Biochemist: The target is a bacterial ABM domain-containing protein: MYGLIGRMLSVDGQRDALLDLLLEGTGEMPGCVSYIVARDPKDPNGIWITEVWETQAHHMASLKLPAVQTTIAKARPIIAGFAERFETEPVLRS

The starting binder is a nanobody: DVQLQASGGGSVQAGGSLRLSCVASQNISSLISMGWYRQVPGSQRERVALIINDRITIAGSVEGRFTISRDNAKNSIYLQMNNLKPEDSAVYYCRAFNFGDYWGQGTQVTVSS

How does it sit?

Structural biologist: All structures here are predictions, and every verdict on binding comes from scoring those modelled interfaces, not from measurement. Numbering runs sequentially along each chain, without an antibody scheme.

The binder covers a patch of helices and strands. In CDR3, its Phe99 lies among the target's Met8, Leu22, Ile72 and Ile79, its Phe97 rests on target Phe82 and Arg85, and its Asp101 forms a salt bridge with that arginine. CDR1 and CDR2 meet the target around Arg76 and Phe82. Each design is compared with the template, the best one so far.

Biochemist: What does p.Asn98Asp do? That CDR3 asparagine only grazes the target's Leu63 and Ile72.

Structural biologist: The modelled interface improves, and this becomes the template. The pose shifts: Asp98 packs against target Phe82 and makes a backbone hydrogen bond to Arg85. Binder Ser33 and Asn53 gain hydrogen bonds to the target backbone at Phe82 and Ala80, while CDR1 loses contacts with target Arg76 and Ile79. Closer engagement of the strand probably explains the gain.

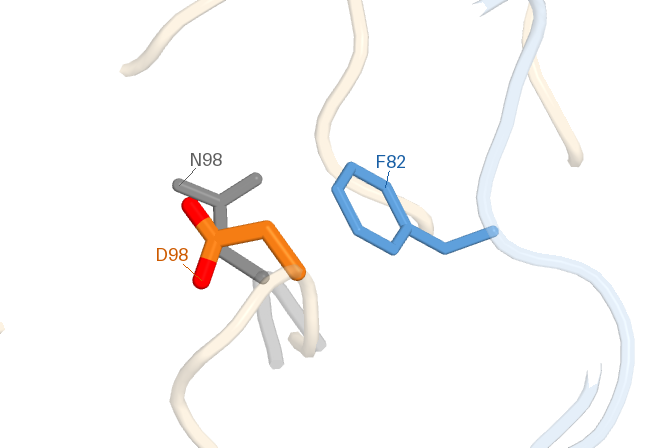
The binder's p.Asn98Asp beside target Phe82, with the old side chain gray, the new one orange and target residues blue. These views use one predicted model apiece and draw its polar contacts as dashes; the text counts only contacts that most of the models share.

Biochemist: And p.Asp98Gln, replacing that aspartate against target Phe82 and Arg85?

Structural biologist: It underperforms badly in silico. Gln98 touches target Ile72 instead, and the shifted binder loses the new hydrogen bonds from Ser33 and Asn53. As neither amide matches aspartate, a short, charged side chain may favor the strand-hugging pose.

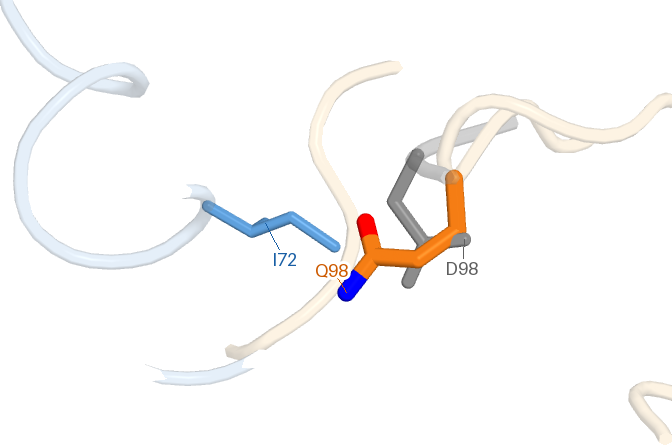
The binder's p.Asp98Gln with target Ile72.

Biochemist: Binder Phe97 lies across the target's Phe82, Ala83 and Arg85. What about p.Phe97Ile?

Structural biologist: Predicted affinity is much lower. Ile97 reaches only target Phe82, and the pose slips, breaking those same hydrogen bonds. A flat ring probably covers this strand better than a branched side chain.

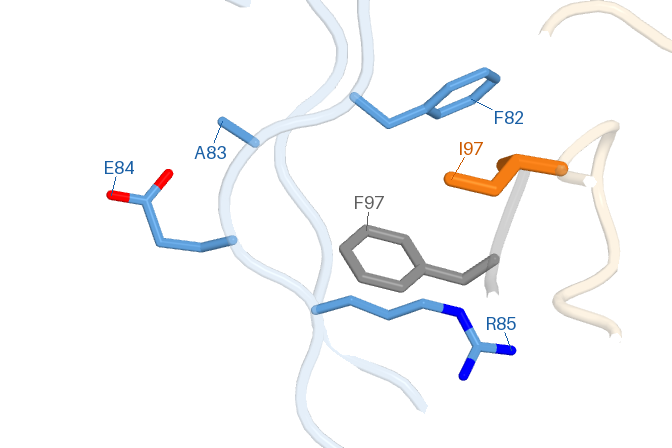
The binder's p.Phe97Ile with target Phe82, Ala83, Glu84 and Arg85.

Biochemist: Suppose p.Phe97Trp comes with p.Phe99Tyr, altering both the ring on the strand and the ring in the target's hydrophobic pocket around Met8 and Leu22?

Structural biologist: The modelled interface deteriorates sharply, with no reliable placement of the binder. Tryptophan could crowd the strand, or tyrosine could bury a hydroxyl unfavorably, but the effects can't be separated.

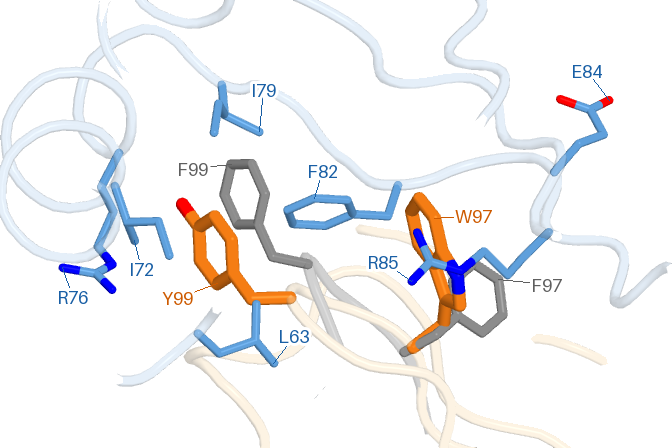
The binder's p.Phe97Trp and p.Phe99Tyr, laid onto the template's pose near target Ile72, Ile79, Phe82 and Arg85.

Biochemist: In CDR1, Leu31 brushes target Arg76 and the stretch from Ile79 to Phe82. How does p.Leu31Phe fare?

Structural biologist: It underperforms in silico. Phe31 merely skims target Arg76, and binder Asn53 trades its hydrogen bond to the target's Ala80 backbone for one to Arg76. The bulkier ring seems to nudge the binder out of position.

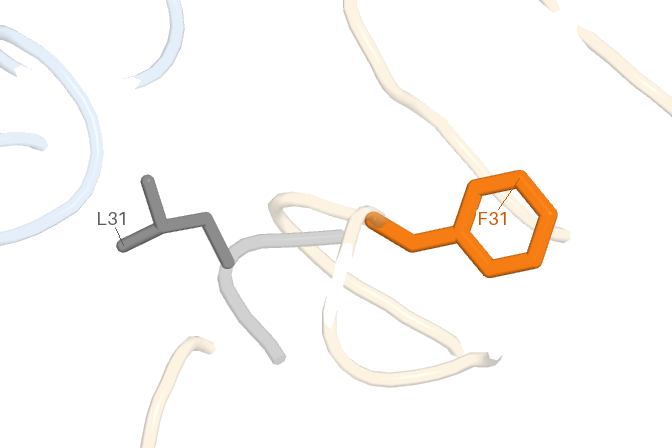
The binder's p.Leu31Phe, with no target residue close enough to draw.

Biochemist: What if p.Leu31Trp, at that lightly touching position, joins p.Asp98Val, where the aspartate meets target Phe82 and Arg85?

Structural biologist: Predicted affinity falls steeply, and no dependable pose emerges. Extra bulk in CDR1 or loss of the aspartate could each be responsible.

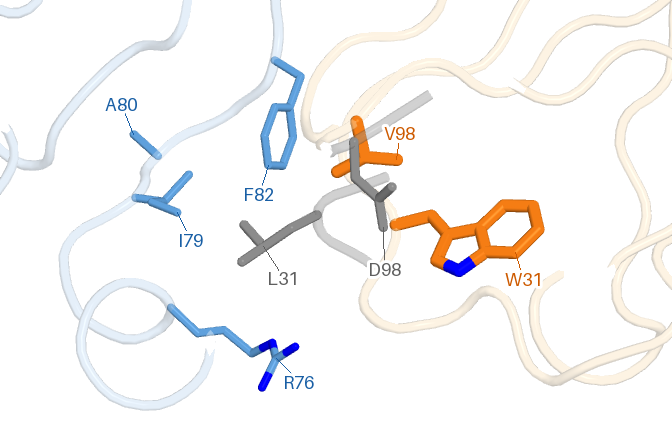
The binder's p.Leu31Trp and p.Asp98Val, laid onto the template's pose near target Arg76, Ile79, Ala80 and Phe82.

Biochemist: Binder Arg95 packs against target Arg85, despite their like charges, and hydrogen bonds to its backbone. How about p.Arg95Tyr with p.Phe99Ile in the pocket?

Structural biologist: The pair underperforms by a wide margin in silico, leaving the binder's position uncertain. It removes both a hydrogen-bonding arginine and a pocket-filling ring, so neither mutation can be singled out.

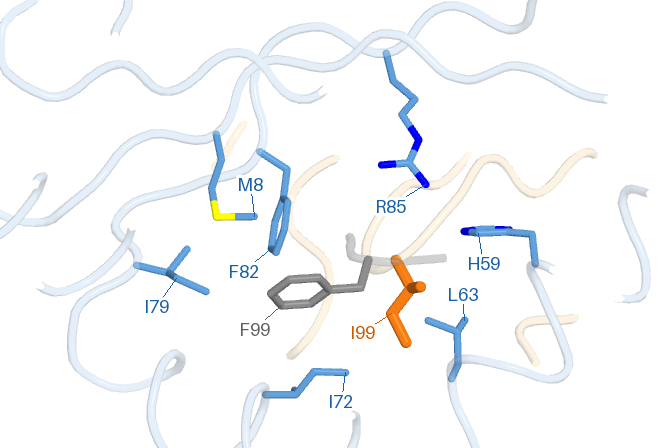
The binder's p.Phe99Ile, laid onto the template's pose among target Met8, Leu63, Ile72, Ile79 and Phe82.

Biochemist: And p.Phe99Lys alone? The phenylalanine contacts target Met8, Leu22, Ile72, Ile79 and Phe82, and its backbone bonds to His59 and Arg85.

Structural biologist: The modelled interface deteriorates. The binder adopts a different pose, with Lys99 against target Gln69. Burying a charge among hydrophobic side chains is costly, which probably keeps lysine out of the pocket.

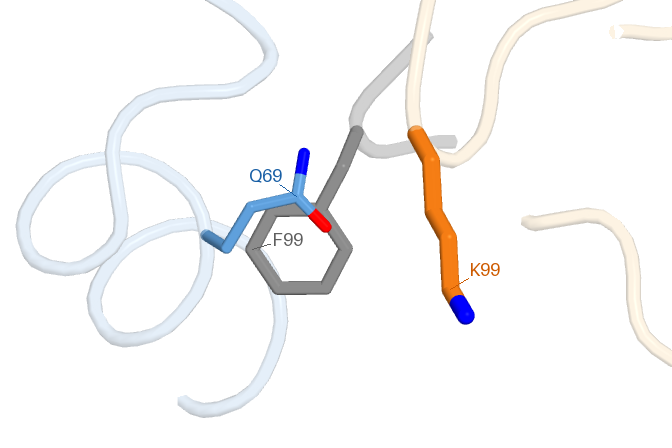
The binder's p.Phe99Lys with target Gln69.

Biochemist: Binder Gly100 lies just within reach of target His59, Leu63 and Arg85. What happens with p.Gly100Asp plus p.Leu31Phe at the CDR1 edge?

Structural biologist: Predicted affinity is far lower, and no convincing pose is found. Phe31 is already unfavorable alone, and aspartate may add crowding in CDR3.

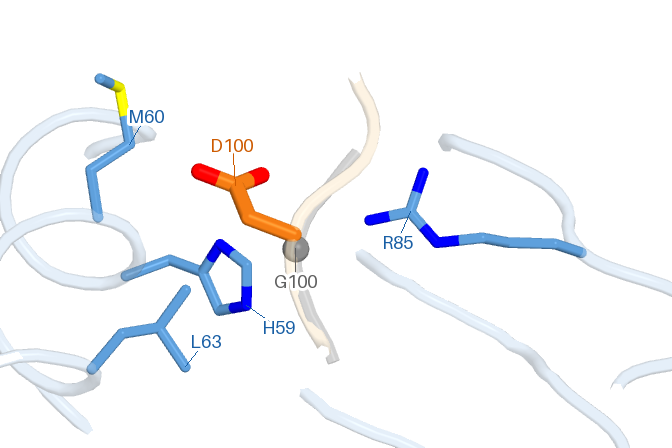
The binder's p.Gly100Asp near target His59, Met60, Leu63 and Arg85.

Biochemist: What about p.Arg95Asp, reversing the charge of the residue that rests on target Arg85 and bonds to its backbone?

Structural biologist: It underperforms severely in silico, without a trustworthy pose. Aspartate is short and cannot donate that hydrogen bond, so reach and bonding may matter more here than matching charges.

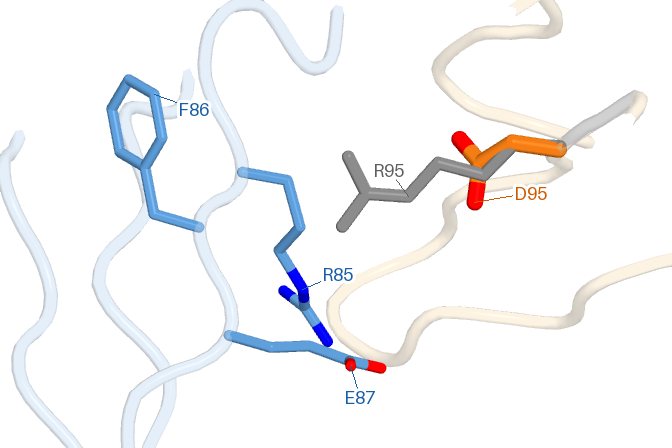
The binder's p.Arg95Asp, laid onto the template's pose beside target Arg85, Phe86 and Glu87.

Biochemist: In the template, Asp101 packs against target Arg85 and sits near Glu87. What does p.Asp101Asn give?

Structural biologist: Predicted affinity is higher, making this the new template. Asn101 hydrogen bonds to target Tyr2 and Glu87. Binder Gly100 gains a backbone bond to target Arg85, though binder Arg95 stops packing there. The neutral amide likely turns repulsion from Glu87 into a favorable contact.

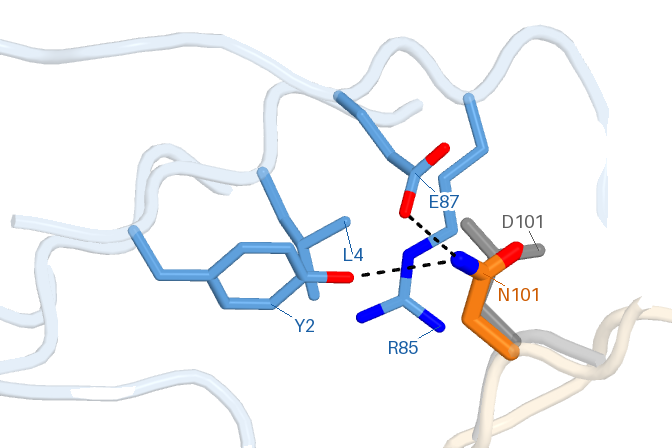
The binder's p.Asp101Asn with target Tyr2, Leu4, Arg85 and Glu87.

Biochemist: Binder Leu31 now rests on target Ala80, and binder Ser33 bonds to the backbone of target Phe82. How do p.Leu31Val and p.Ser33Asp do together?

Structural biologist: The modelled interface deteriorates greatly, and the binder finds no settled position. Valine shortens a packing side chain, while aspartate lacks serine's hydroxyl; either might matter.

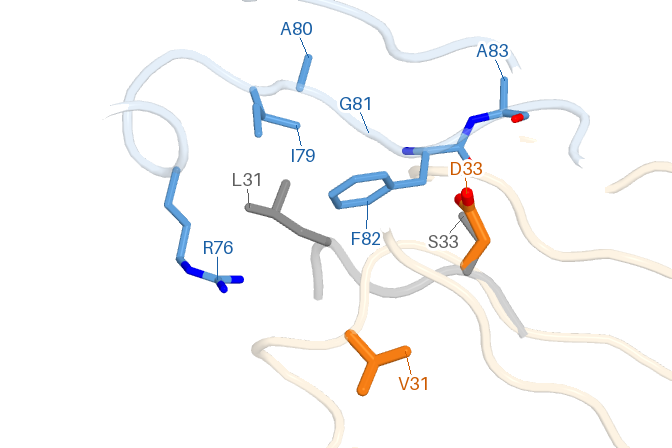
The binder's p.Leu31Val and p.Ser33Asp, laid onto the template's pose near target Ala80, Gly81 and Phe82.

Biochemist: And p.Gly100Val, where the glycine's backbone bonds to target Arg85?

Structural biologist: Predicted affinity drops heavily, with no credible pose. The loop may need glycine's small size or its freedom to adopt unusual backbone angles.

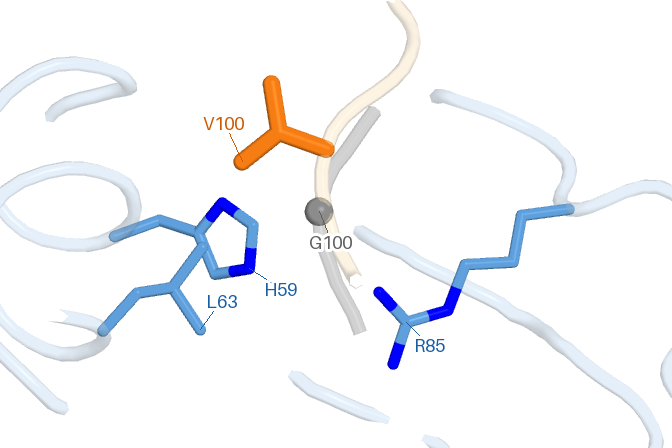
The binder's p.Gly100Val near target His59, Leu63 and Arg85.

Biochemist: In CDR2, Ile52 packs against target Ala83. What about p.Ile52Val?

Structural biologist: It outperforms the template in silico and takes its place. Val52 keeps that contact, and binder Arg95 packs against target Arg85 again. The smaller side chain may ease the fit, though the contacts don't clearly explain the gain.

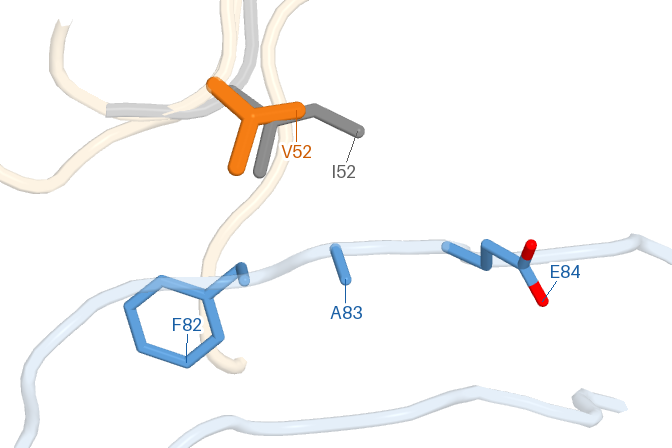
The binder's p.Ile52Val with target Phe82, Ala83 and Glu84.

Biochemist: In this template, Gly100 only brushes target His59, Leu63 and Arg85. What does p.Gly100His do?

Structural biologist: The modelled interface deteriorates markedly. Yet His100 hydrogen bonds to target His59 and Ser62 and packs against Leu63, so the contacts don't account for it. With every replacement for this glycine faring poorly, I suspect crowding or loop strain.

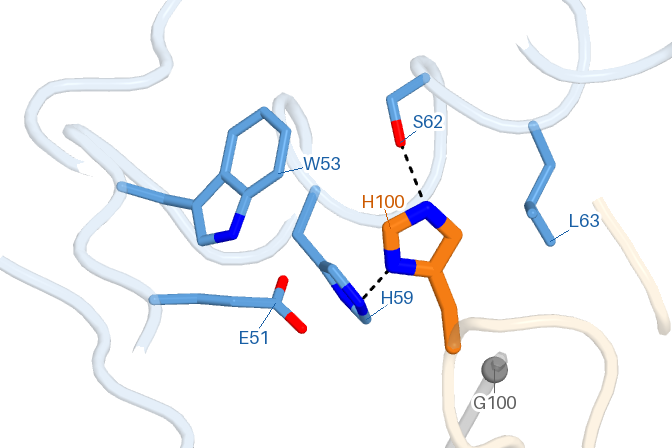
The binder's p.Gly100His with target His59, Ser62 and Leu63.

Biochemist: Take p.Phe99Trp with p.Asn101Ser. The phenylalanine occupies the target's pocket, and the asparagine bonds to target Tyr2 and Glu87.

Structural biologist: The modelled interface improves, and both mutations enter the template. Trp99 keeps the pocket contacts and backbone bonds while also reaching target Leu63. Ser101 packs against and hydrogen bonds to target Glu87, and the binder's framework Arg47 gains a salt bridge with target Glu84. Fuller pocket packing is plausible, but neither mutation can take the credit alone.

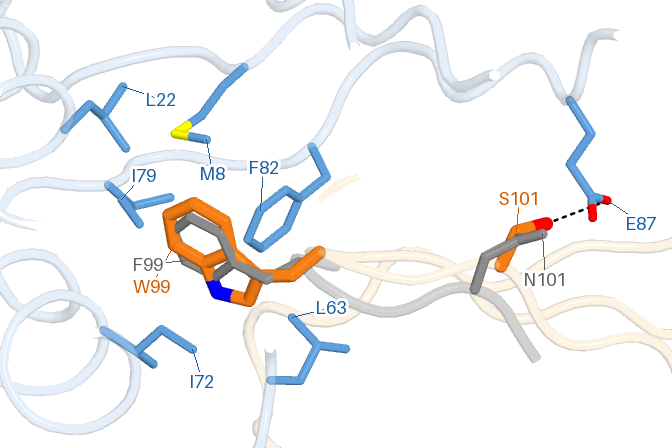
The binder's p.Phe99Trp and p.Asn101Ser with target Met8, Leu22, Leu63, Ile72, Phe82 and Glu87.

Biochemist: What about p.Arg55Val in CDR2, where the arginine glances off target Leu9?

Structural biologist: Predicted affinity is essentially unchanged, so the template stays. Val55 makes no consistent contact, suggesting that this position is peripheral.

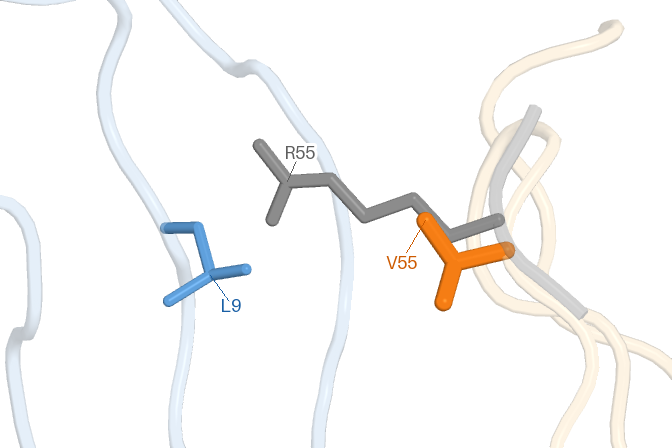
The binder's p.Arg55Val near target Leu9.

Biochemist: And p.Arg95Trp, replacing the arginine that lies on target Arg85 and bonds to its backbone?

Structural biologist: It underperforms drastically in silico, and the pose can't be pinned down. A rigid ring probably cannot reproduce arginine's flexible reach to that backbone.

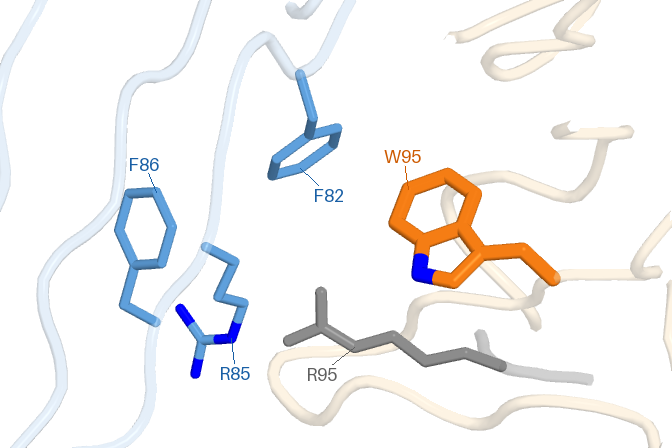
The binder's p.Arg95Trp near target Phe82, Arg85 and Phe86.

Biochemist: Binder Ser101 touches and hydrogen bonds to target Glu87. How does p.Ser101Asp compare?

Structural biologist: Predicted affinity is lower. Asp101 forms a salt bridge with target Arg85 but gives up Glu87, and binder Trp99 loses its contact with target Leu22 and its backbone bond to His59. The salt bridge apparently doesn't repay those losses.

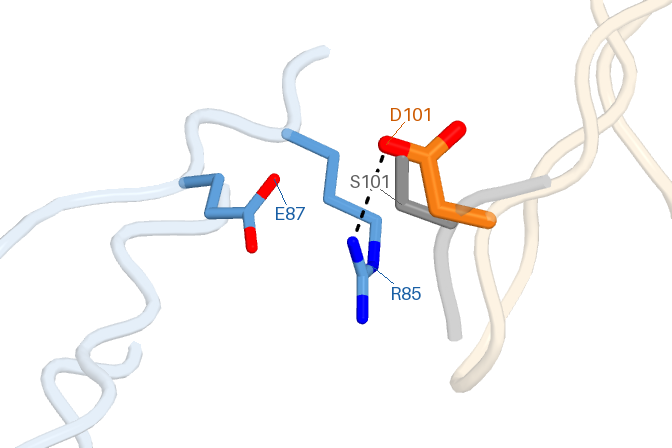
The binder's p.Ser101Asp with target Arg85 and Glu87.

Biochemist: Which design comes out best overall?

Structural biologist: The one carrying p.Ile52Val, p.Asn98Asp, p.Phe99Trp and p.Asp101Ser relative to the start. It far outperforms the starting design in silico, and its interface is predicted with confidence: DVQLQASGGGSVQAGGSLRLSCVASQNISSLISMGWYRQVPGSQRERVALIVNDRITIAGSVEGRFTISRDNAKNSIYLQMNNLKPEDSAVYYCRAFDWGSYWGQGTQVTVSS

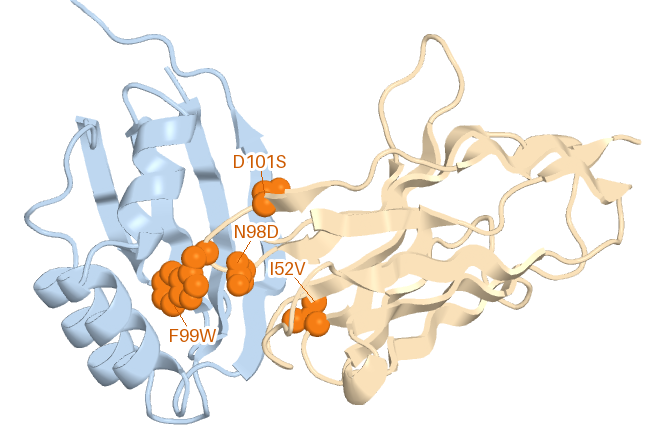
The whole final complex, with the target pale blue, the binder pale orange and side chains that differ from the start as orange spheres.

Biochemist: So what does this target want from a binder?

Structural biologist: The predictions favor a large aromatic at binder position 99, with tryptophan in the best design, filling the target pocket of Met8, Leu22, Leu63, Ile72, Ile79 and Phe82. They also favor close contact along the target strand from Ala80 to Glu87. There the binder's Ser33, Asn53 and Arg95 hydrogen bond to the backbone, Phe97 supplies a flat ring, Asp98 a short acidic side chain and Val52 compact packing. Binder position 101 does best with a neutral hydrogen bond donor for target Glu87, while framework Arg47 and Trp103 engage target Glu84 and Glu87.

On the binder, the models argue against a charge at 99, an acid at 101, a large ring at 31, and replacing Arg95, Phe97 or Gly100. Even a new salt bridge or hydrogen bond can accompany lower predicted affinity, so the fit to pocket and strand comes first.